User: The target is a DUF2190 family protein from a Kiritimatiellia bacterium, possibly just one domain of it, and the binder is a nanobody.

Target: MDARYVQRGDAIDHTPMADVAAGDIVVLANKVVGVAKLDIKTGELGALALTGVYEVAKATGFAVAAGMEVGWNPTTKQAVAAGTSGSVKLGHAVALAAAGDTLVYVRLCQGLN

Starting nanobody: QVQLVESGGGLVQAGGSLRLSCAASGFTVGDYSMRWYRQAPGKEREWVAAIRAGGTRTYYADSVKGRFTISRDNAKNTVYLQMNSLKPEDTAVYYCNVEELSESLRLTKYWGQGTQVTVSA

Predicted complex (target, then binder):
């Protein structure tokens, strides 16, 4: 047996170098992307959610259909078209977001970046 | 049952101000992102402003930035749009909007009936 079930893996530990607010999307050095559900002070151990559906700020100028991949631009702090330069994979849209929409509902999807 | 009722529209001269209200029932406005849209005669409905769930973070269309302010009063379950320095181009029916994502990931969009804003030159 090459694998043993231990847990669902819904969260990962994180000790931030700057204060993290609840609802922040955090991109780790290994390109894991998580959401803080609680405030985490600098240097304190907290947790990042790796699963779930989140309402996320979205750049205008692209539309995304339900089920299609969504990227995250950590500099502008916006969801962007998949494959946009400087972005990481965030997950998949759960509903259509039009090109002029400024919010998108995303299911977090942990893929290799 | 979700209901949104807009009010506060009217006739105003250019440069004037109006405050729109959106009274909500069937949900708590603080728990959802709330939006204002507008539709001028012969044009498609366009997004104007949004306020995020759980906070005070706001977003505006470029055409209204610096002139319009969206806010919310959770005690009154009401969202507001303060419109200053109004222009004839702001003439439209203004709609309040909320979106709800069900546990089965079905997105439902709720709209009010709208309130007319007319800006005379």
């Amino acid at each position: 047996m090459d694998a043993r079930y231990v847990q669902r893996g819904d969260a990962i530990d994180h000790t931030p170098m700057a204060d993290v607010a609840a609802g922040d999307i955090v991109v780790l050095a290994n390109k894991v992307v998580g959401v803080a559900k609680l405030d985490i002070k600098t240097g304190e151990l907290g947790a990042l959610a790796l699963t779930g559906v989140y309402e996320v700020a979205k750049a205008t100028g692209f539309a995304v259909a339900a089920g299609m991949e969504v990227g995250w631009n950590p500099t502008t702090k916006q969801a962007v078209a998949a494959g946009t330069s400087g972005s990481v994979k965030l997950g998949h849209a759960v509903a259509l977001a039009a090109a002029g929409d400024t919010l998108v509902y995303v299911r977090l999807c942990q893929g290799l970046n | 049952q979700v209901q949104l009722v807009e009010s506060g529209g009217g006739l105003v001269q250019a440069g004037g101000s109006l405050r729109l209200s959106c009274a909500a029932s069937g949900f708590t406005v603080g728990d959802y992102s709330m939006r204002w849209y507008r539709q001028a005669p012969g044009k498609e409905r366009e997004w104007v402003a949004a306020i995020r769930a759980g906070g005070t973070r706001t977003y505006y269309a470029d055409s209204v930035k610096g002139r319009f302010t969206i806010s919310r009063d959770n005690a009154k379950n009401t969202v507001y749009l303060q419109m200053n320095s109004l222009k004839p181009e702001d003439t439209a029916v203004y709609y309040c909007n909320v979106e709800e994502l069900s546990e089965s990931l079905r997105l439902t969009k709720y709209w009010g009936q709208g309130t007319q804003v007319t800006v005379s030159a």

Where does the nanobody sit?

Advisor: It covers strands bearing the target's Val53, Glu55, Ala57, Leu103 and Tyr105, along with loop residues such as Val94, Ala95 and Thr102. CDR1 and CDR2 meet the area around Glu55, framework Trp47 rests against Thr102, and CDR3 leucines lie over Val53, Val94, Ala95 and Tyr105. Numbering runs sequentially along each chain, with no antibody scheme.

All structures and binding outcomes here are a model's predictions, not measurements. Each mutant is compared with the reference, the best design up to that point.

User: What does L107Y in CDR3 do?

Advisor: It makes a much poorer predicted binder. The nanobody's Leu107 nestles against the target's Ala95 and Tyr105, whereas the model cannot place the tyrosine mutant reliably. With no contacts to read, it is only an inference that a rigid ring is too bulky here. Leucine stays.

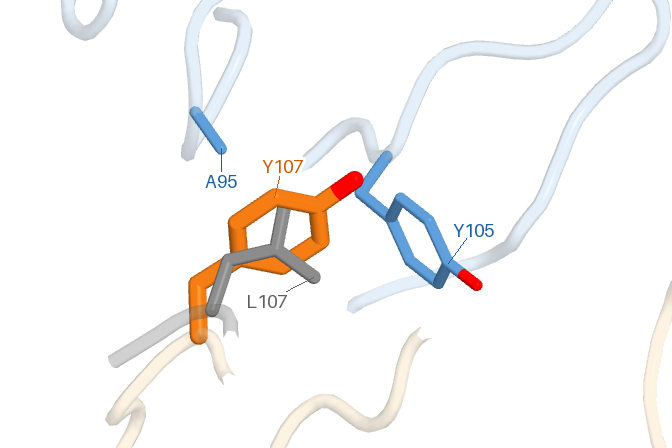
L107Y near the target's Ala95 and Tyr105, with the old side chain gray, the new one orange and target residues blue. These views use one predicted model apiece and draw its polar contacts as dashes; the description keeps to bonds found in a majority of the models.

User: And R52M in CDR2?

Advisor: This mutant is more likely to bind, by the model, and becomes the reference. Arg52 forms a salt bridge with the target's Glu55, hydrogen bonds to its backbone and touches Leu103. Met52 gives up Glu55 and lies against Ala57 and Leu103. The nanobody's Ser33 and Arg35 also come to touch Leu103, and Arg35 gains a hydrogen bond to Thr102. A flexible nonpolar side chain probably suits this patch and lets its neighbours settle closer, outweighing the lost salt bridge.

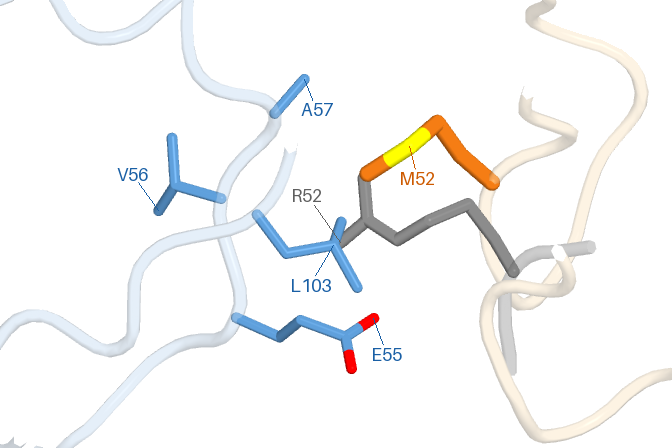
R52M with the target's Glu55, Val56, Ala57 and Leu103.

User: How does Y59R, also in CDR2, compare?

Advisor: It is a poorer predicted binder, so it is dropped. In the reference, Tyr59 contacts the target's Ala57 and Gln78 and hydrogen bonds to the backbone of Lys77. Arginine keeps only Ala57. The Ser33–Leu103, Arg35–Thr102 and Met52–Ala57 contacts between nanobody and target also disappear, suggesting that the tyrosine helps seat the surrounding surface.

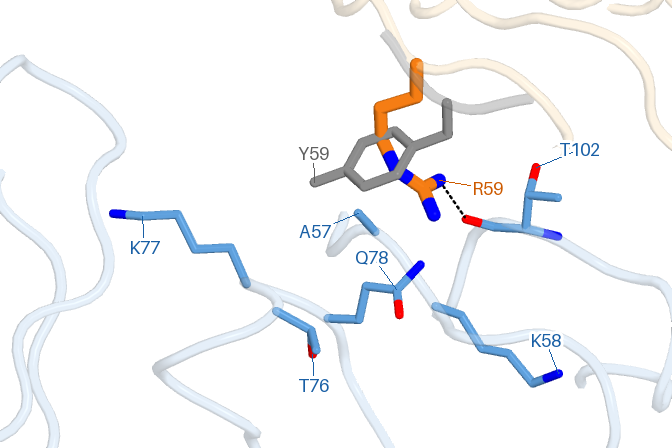
Y59R with the target's Ala57, Lys58, Thr76, Lys77, Gln78 and Thr102.

User: What about K109R in CDR3?

Advisor: Predicted binding is about the same, and the reference keeps its lysine. Either side chain forms a salt bridge with the target's Asp101, which probably explains the tie. The nanobody's Leu107 loses touch with Ala95, at no evident cost.

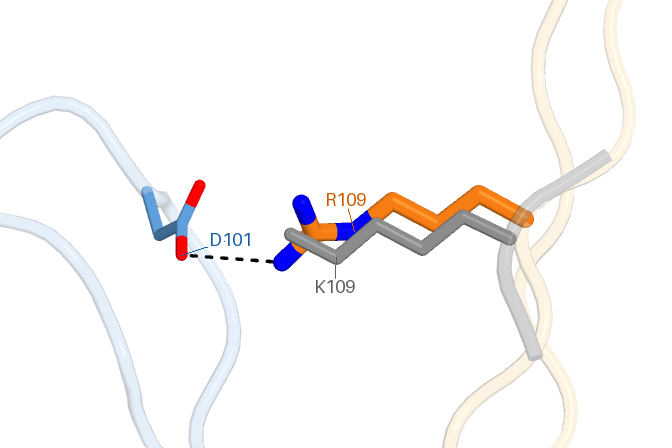
K109R beside the target's Asp101.

User: What happens with A50S in CDR2?

Advisor: The result is a better predicted binder, and the new reference. Ala50 has no lasting contact with the target, while Ser50 just grazes its Thr102. A small hydroxyl could suit the neighbouring threonine, though so light a contact does not fully explain the gain.

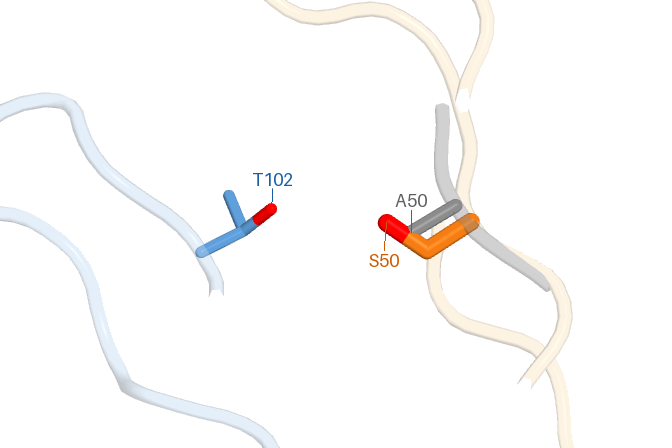
A50S beside the target's Thr102.

User: How does L107F in CDR3 fare?

Advisor: By the model, it is far less likely to bind. Leucine's fit against the target's Ala95 and Tyr105 gives way to a complex with no dependable arrangement, as with tyrosine. Phenylalanine has no hydroxyl, so the ring's size or flat shape is the likelier trouble in both mutants. Leu107 is retained.

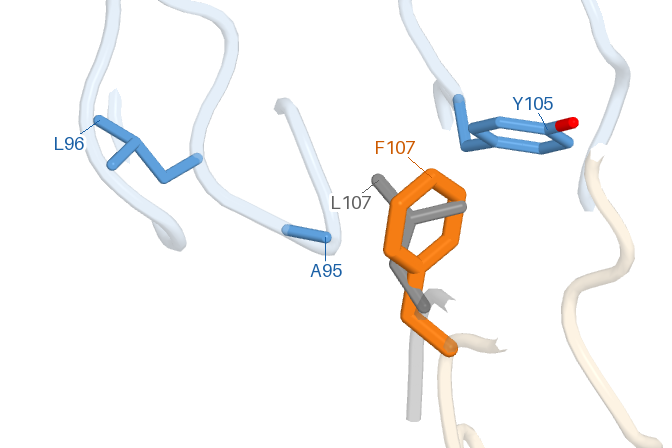
L107F with the target's Ala95, Leu96 and Tyr105.

User: What does R57D do in CDR2?

Advisor: It gives a poorer predicted binder and is set aside. The nanobody's Arg57 makes a salt bridge with the target's Asp24 and leans against Lys77, despite their shared positive charge. Aspartate might seem a natural partner for that lysine, but it makes no persistent contact at all. It is probably too short, and its charge is unsuited to Asp24.

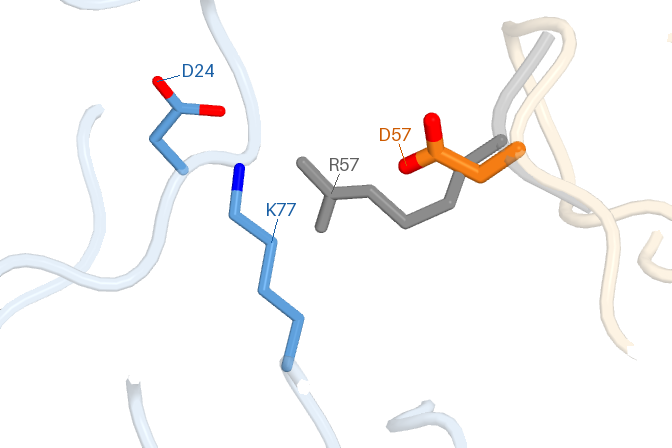
R57D with the target's Asp24 and Lys77.

User: And Y59W in CDR2?

Advisor: This is a much poorer predicted binder, so tyrosine remains. Tryptophan holds on to the target's Ala57 but loses Gln78 and the hydrogen bond to the Lys77 backbone. The nanobody's Arg57 picks up a bond to that backbone, but Met52 comes away from both Ala57 and Leu103. The larger ring seems to unsettle its neighbours, so being aromatic is not enough.

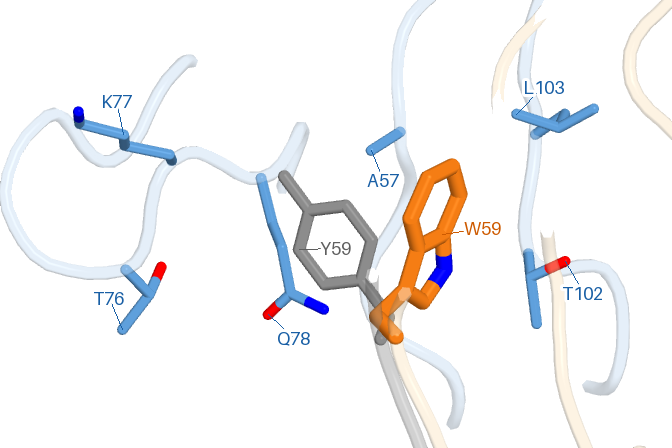
Y59W with the target's Ala57, Thr76, Lys77, Gln78, Thr102 and Leu103.

User: What comes of K109E in CDR3?

Advisor: The mutant is far less likely to bind, by the model, and is discarded. Lysine's salt bridge to the target's Asp101 is gone, and glutamate finds no stable partner. Leu107 also leaves Ala95, but that happens harmlessly in K109R. Taken together, the two mutants suggest that positive charge is what matters opposite Asp101.

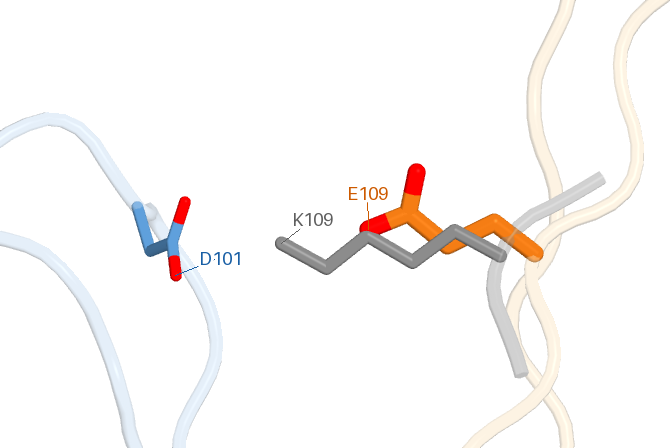
K109E beside the target's Asp101.

User: What about L101W in CDR3?

Advisor: The model makes it a much poorer binder, and leucine stays. The nanobody's Leu101 sits against the target's Val94 and Tyr105. Tryptophan keeps both and reaches Ala95, while Leu107 loses its contact there. The nanobody's Glu99 gains a hydrogen bond to Tyr105 but also comes near the like-charged Glu55. Crowding and repulsion may be responsible, though the contacts leave the size of the drop unclear.

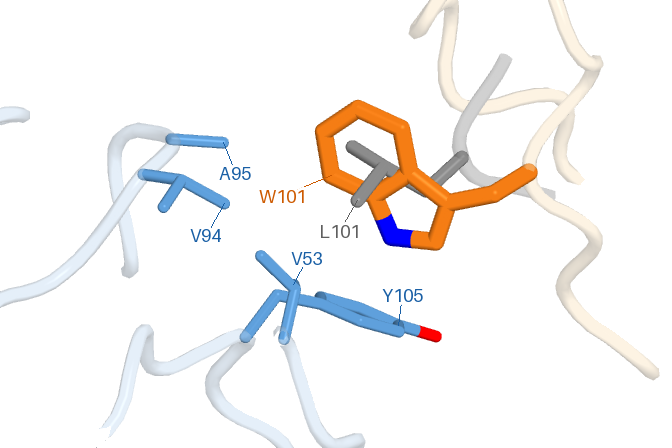
L101W with the target's Val53, Val94, Ala95 and Tyr105.

User: How does S33G in CDR1 compare?

Advisor: It is less likely to bind, according to the model, and is not kept. Ser33 hydrogen bonds to the target's Glu55 and touches Leu103. Glycine still bonds to Glu55 through its backbone, but has no side chain to meet Leu103. That gap, perhaps with a looser loop, plausibly accounts for the decline.

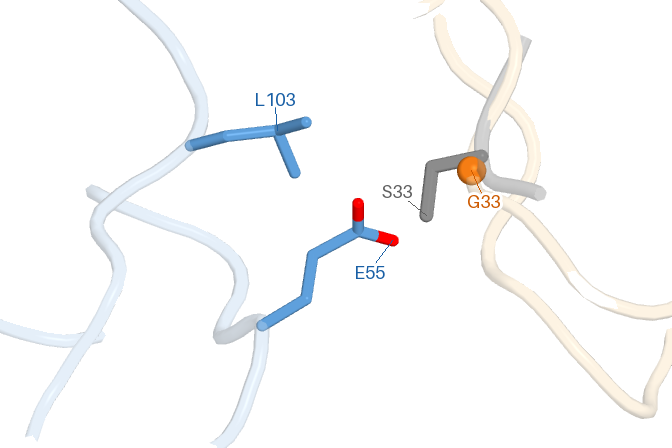
S33G with the target's Glu55 and Leu103.

User: And R35M in CDR1?

Advisor: Here the mutant is a better predicted binder, and it takes over as the reference. Arg35 hydrogen bonds to the target's Thr102 and lies against Leu103, and methionine keeps only the Leu103 contact. As at position 52, a nonpolar chain may cover that leucine without the cost of partly burying a charge.

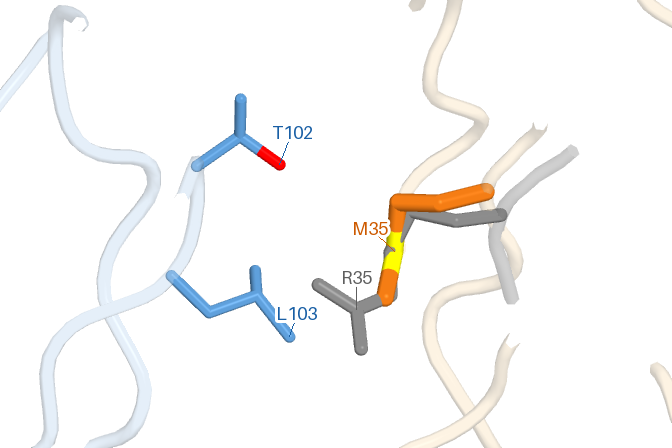
R35M with the target's Thr102 and Leu103.

User: What does L105I do in CDR3?

Advisor: It is about as likely to bind as the reference, by the model, so leucine is kept. In this reference, Leu105 only brushes the target's Val53 and Arg107, while isoleucine rests against Val94. Trading one modest contact for another with a similarly sized side chain appears to matter little.

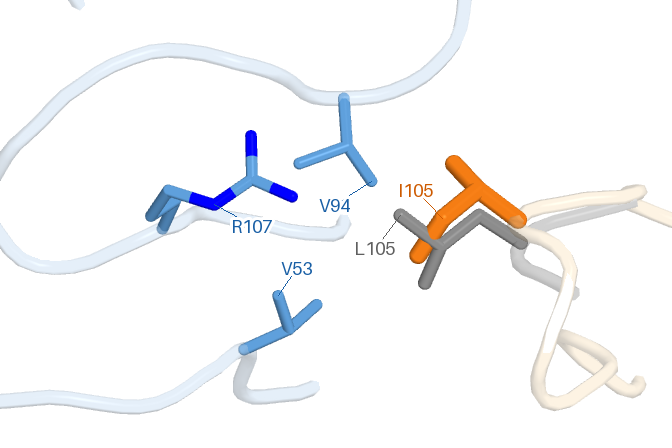
L105I with the target's Val53, Val94 and Arg107.

User: How does Y59V in CDR2 fare?

Advisor: Valine makes a poorer predicted binder and is not carried forward. It just reaches the target's Gln78, losing tyrosine's contact with Ala57 and its hydrogen bond to the Lys77 backbone. The nanobody's Arg57 bonds to that backbone instead, apparently without making up the loss. Valine seems too short to span the site, and it has no hydroxyl.

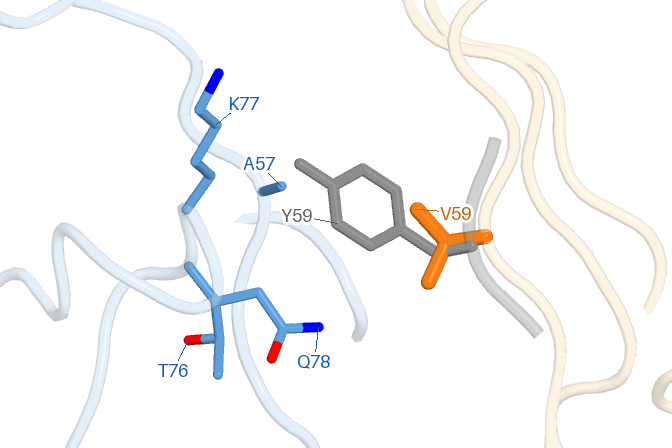
Y59V with the target's Ala57, Thr76, Lys77 and Gln78.

User: What happens with E99S in CDR3?

Advisor: There is no real change in predicted binding, and the reference stands. Glu99 touches the target's Leu103 but lies near the like-charged Asp101. Serine removes that pairing and touches Tyr105 in place of Leu103. Relief from repulsion may offset the lost contact, or neither may count for much.

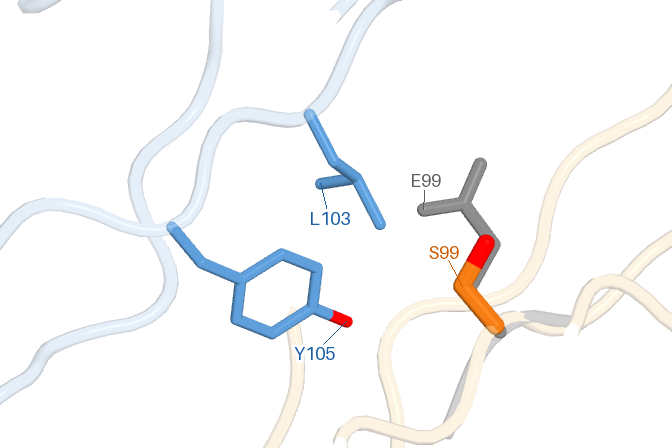
E99S with the target's Leu103 and Tyr105.

User: And Y59Q in CDR2?

Advisor: The model rates it less likely to bind, so Tyr59 stays. Glutamine hydrogen bonds to the target's Gln78 but loses Ala57 and the Lys77 backbone, which the nanobody's Arg57 again takes up. Like arginine, tryptophan and valine, it reproduces only part of what tyrosine does, which suggests that the ring and hydroxyl work together.

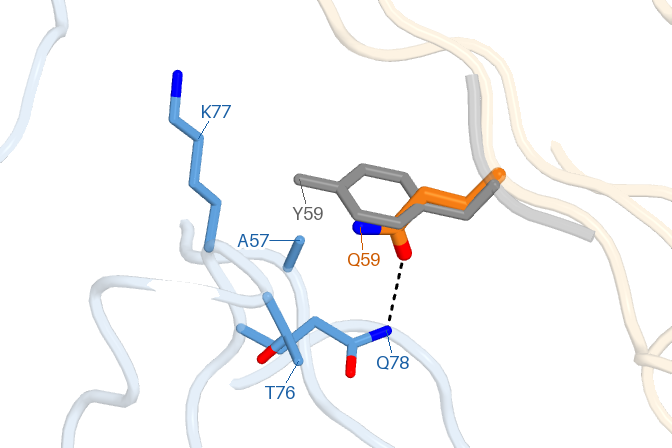
Y59Q with the target's Ala57, Thr76, Lys77 and Gln78.

User: Which design comes out best overall?

Advisor: The one carrying R52M, A50S and R35M. It is a much better predicted binder than the starting nanobody, although the model is only moderately confident of its interface. In this complex, Ser50 hydrogen bonds to the target's Thr102, the residue to which Arg35 no longer offers a bond.

Final nanobody: QVQLVESGGGLVQAGGSLRLSCAASGFTVGDYSMMWYRQAPGKEREWVASIMAGGTRTYYADSVKGRFTISRDNAKNTVYLQMNSLKPEDTAVYYCNVEELSESLRLTKYWGQGTQVTVSA

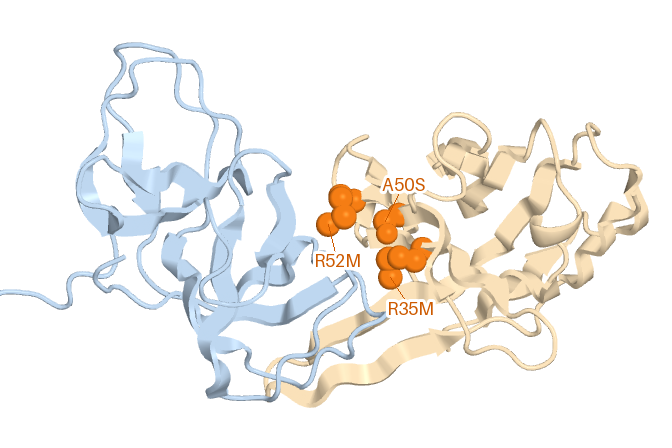
The whole final complex, with the target pale blue, the nanobody pale orange and side chains that differ from the start as orange spheres.

User: So what does this target want from a binder?

Advisor: The predictions favor uncharged side chains around the target's Leu103 and Thr102: methionine at nanobody positions 35 and 52, serine at 50, and serine at 33, where it also bonds to Glu55. Tyrosine is preferred at 59, spanning Ala57, Gln78 and the Lys77 backbone. Leucines at 101 and 107 suit the surface formed by Val94, Ala95 and Tyr105. Position 109 favors lysine or arginine opposite Asp101, and 57 favors arginine over aspartate. Positions 99 and 105 tolerate the single substitution tried at each.

The predictions argue against bulky rings at 101 and 107, acidic residues at 57 and 109, glycine at 33 and replacing Tyr59. They also disfavor arginine at 35 and 52, even though it makes polar bonds there that methionine cannot.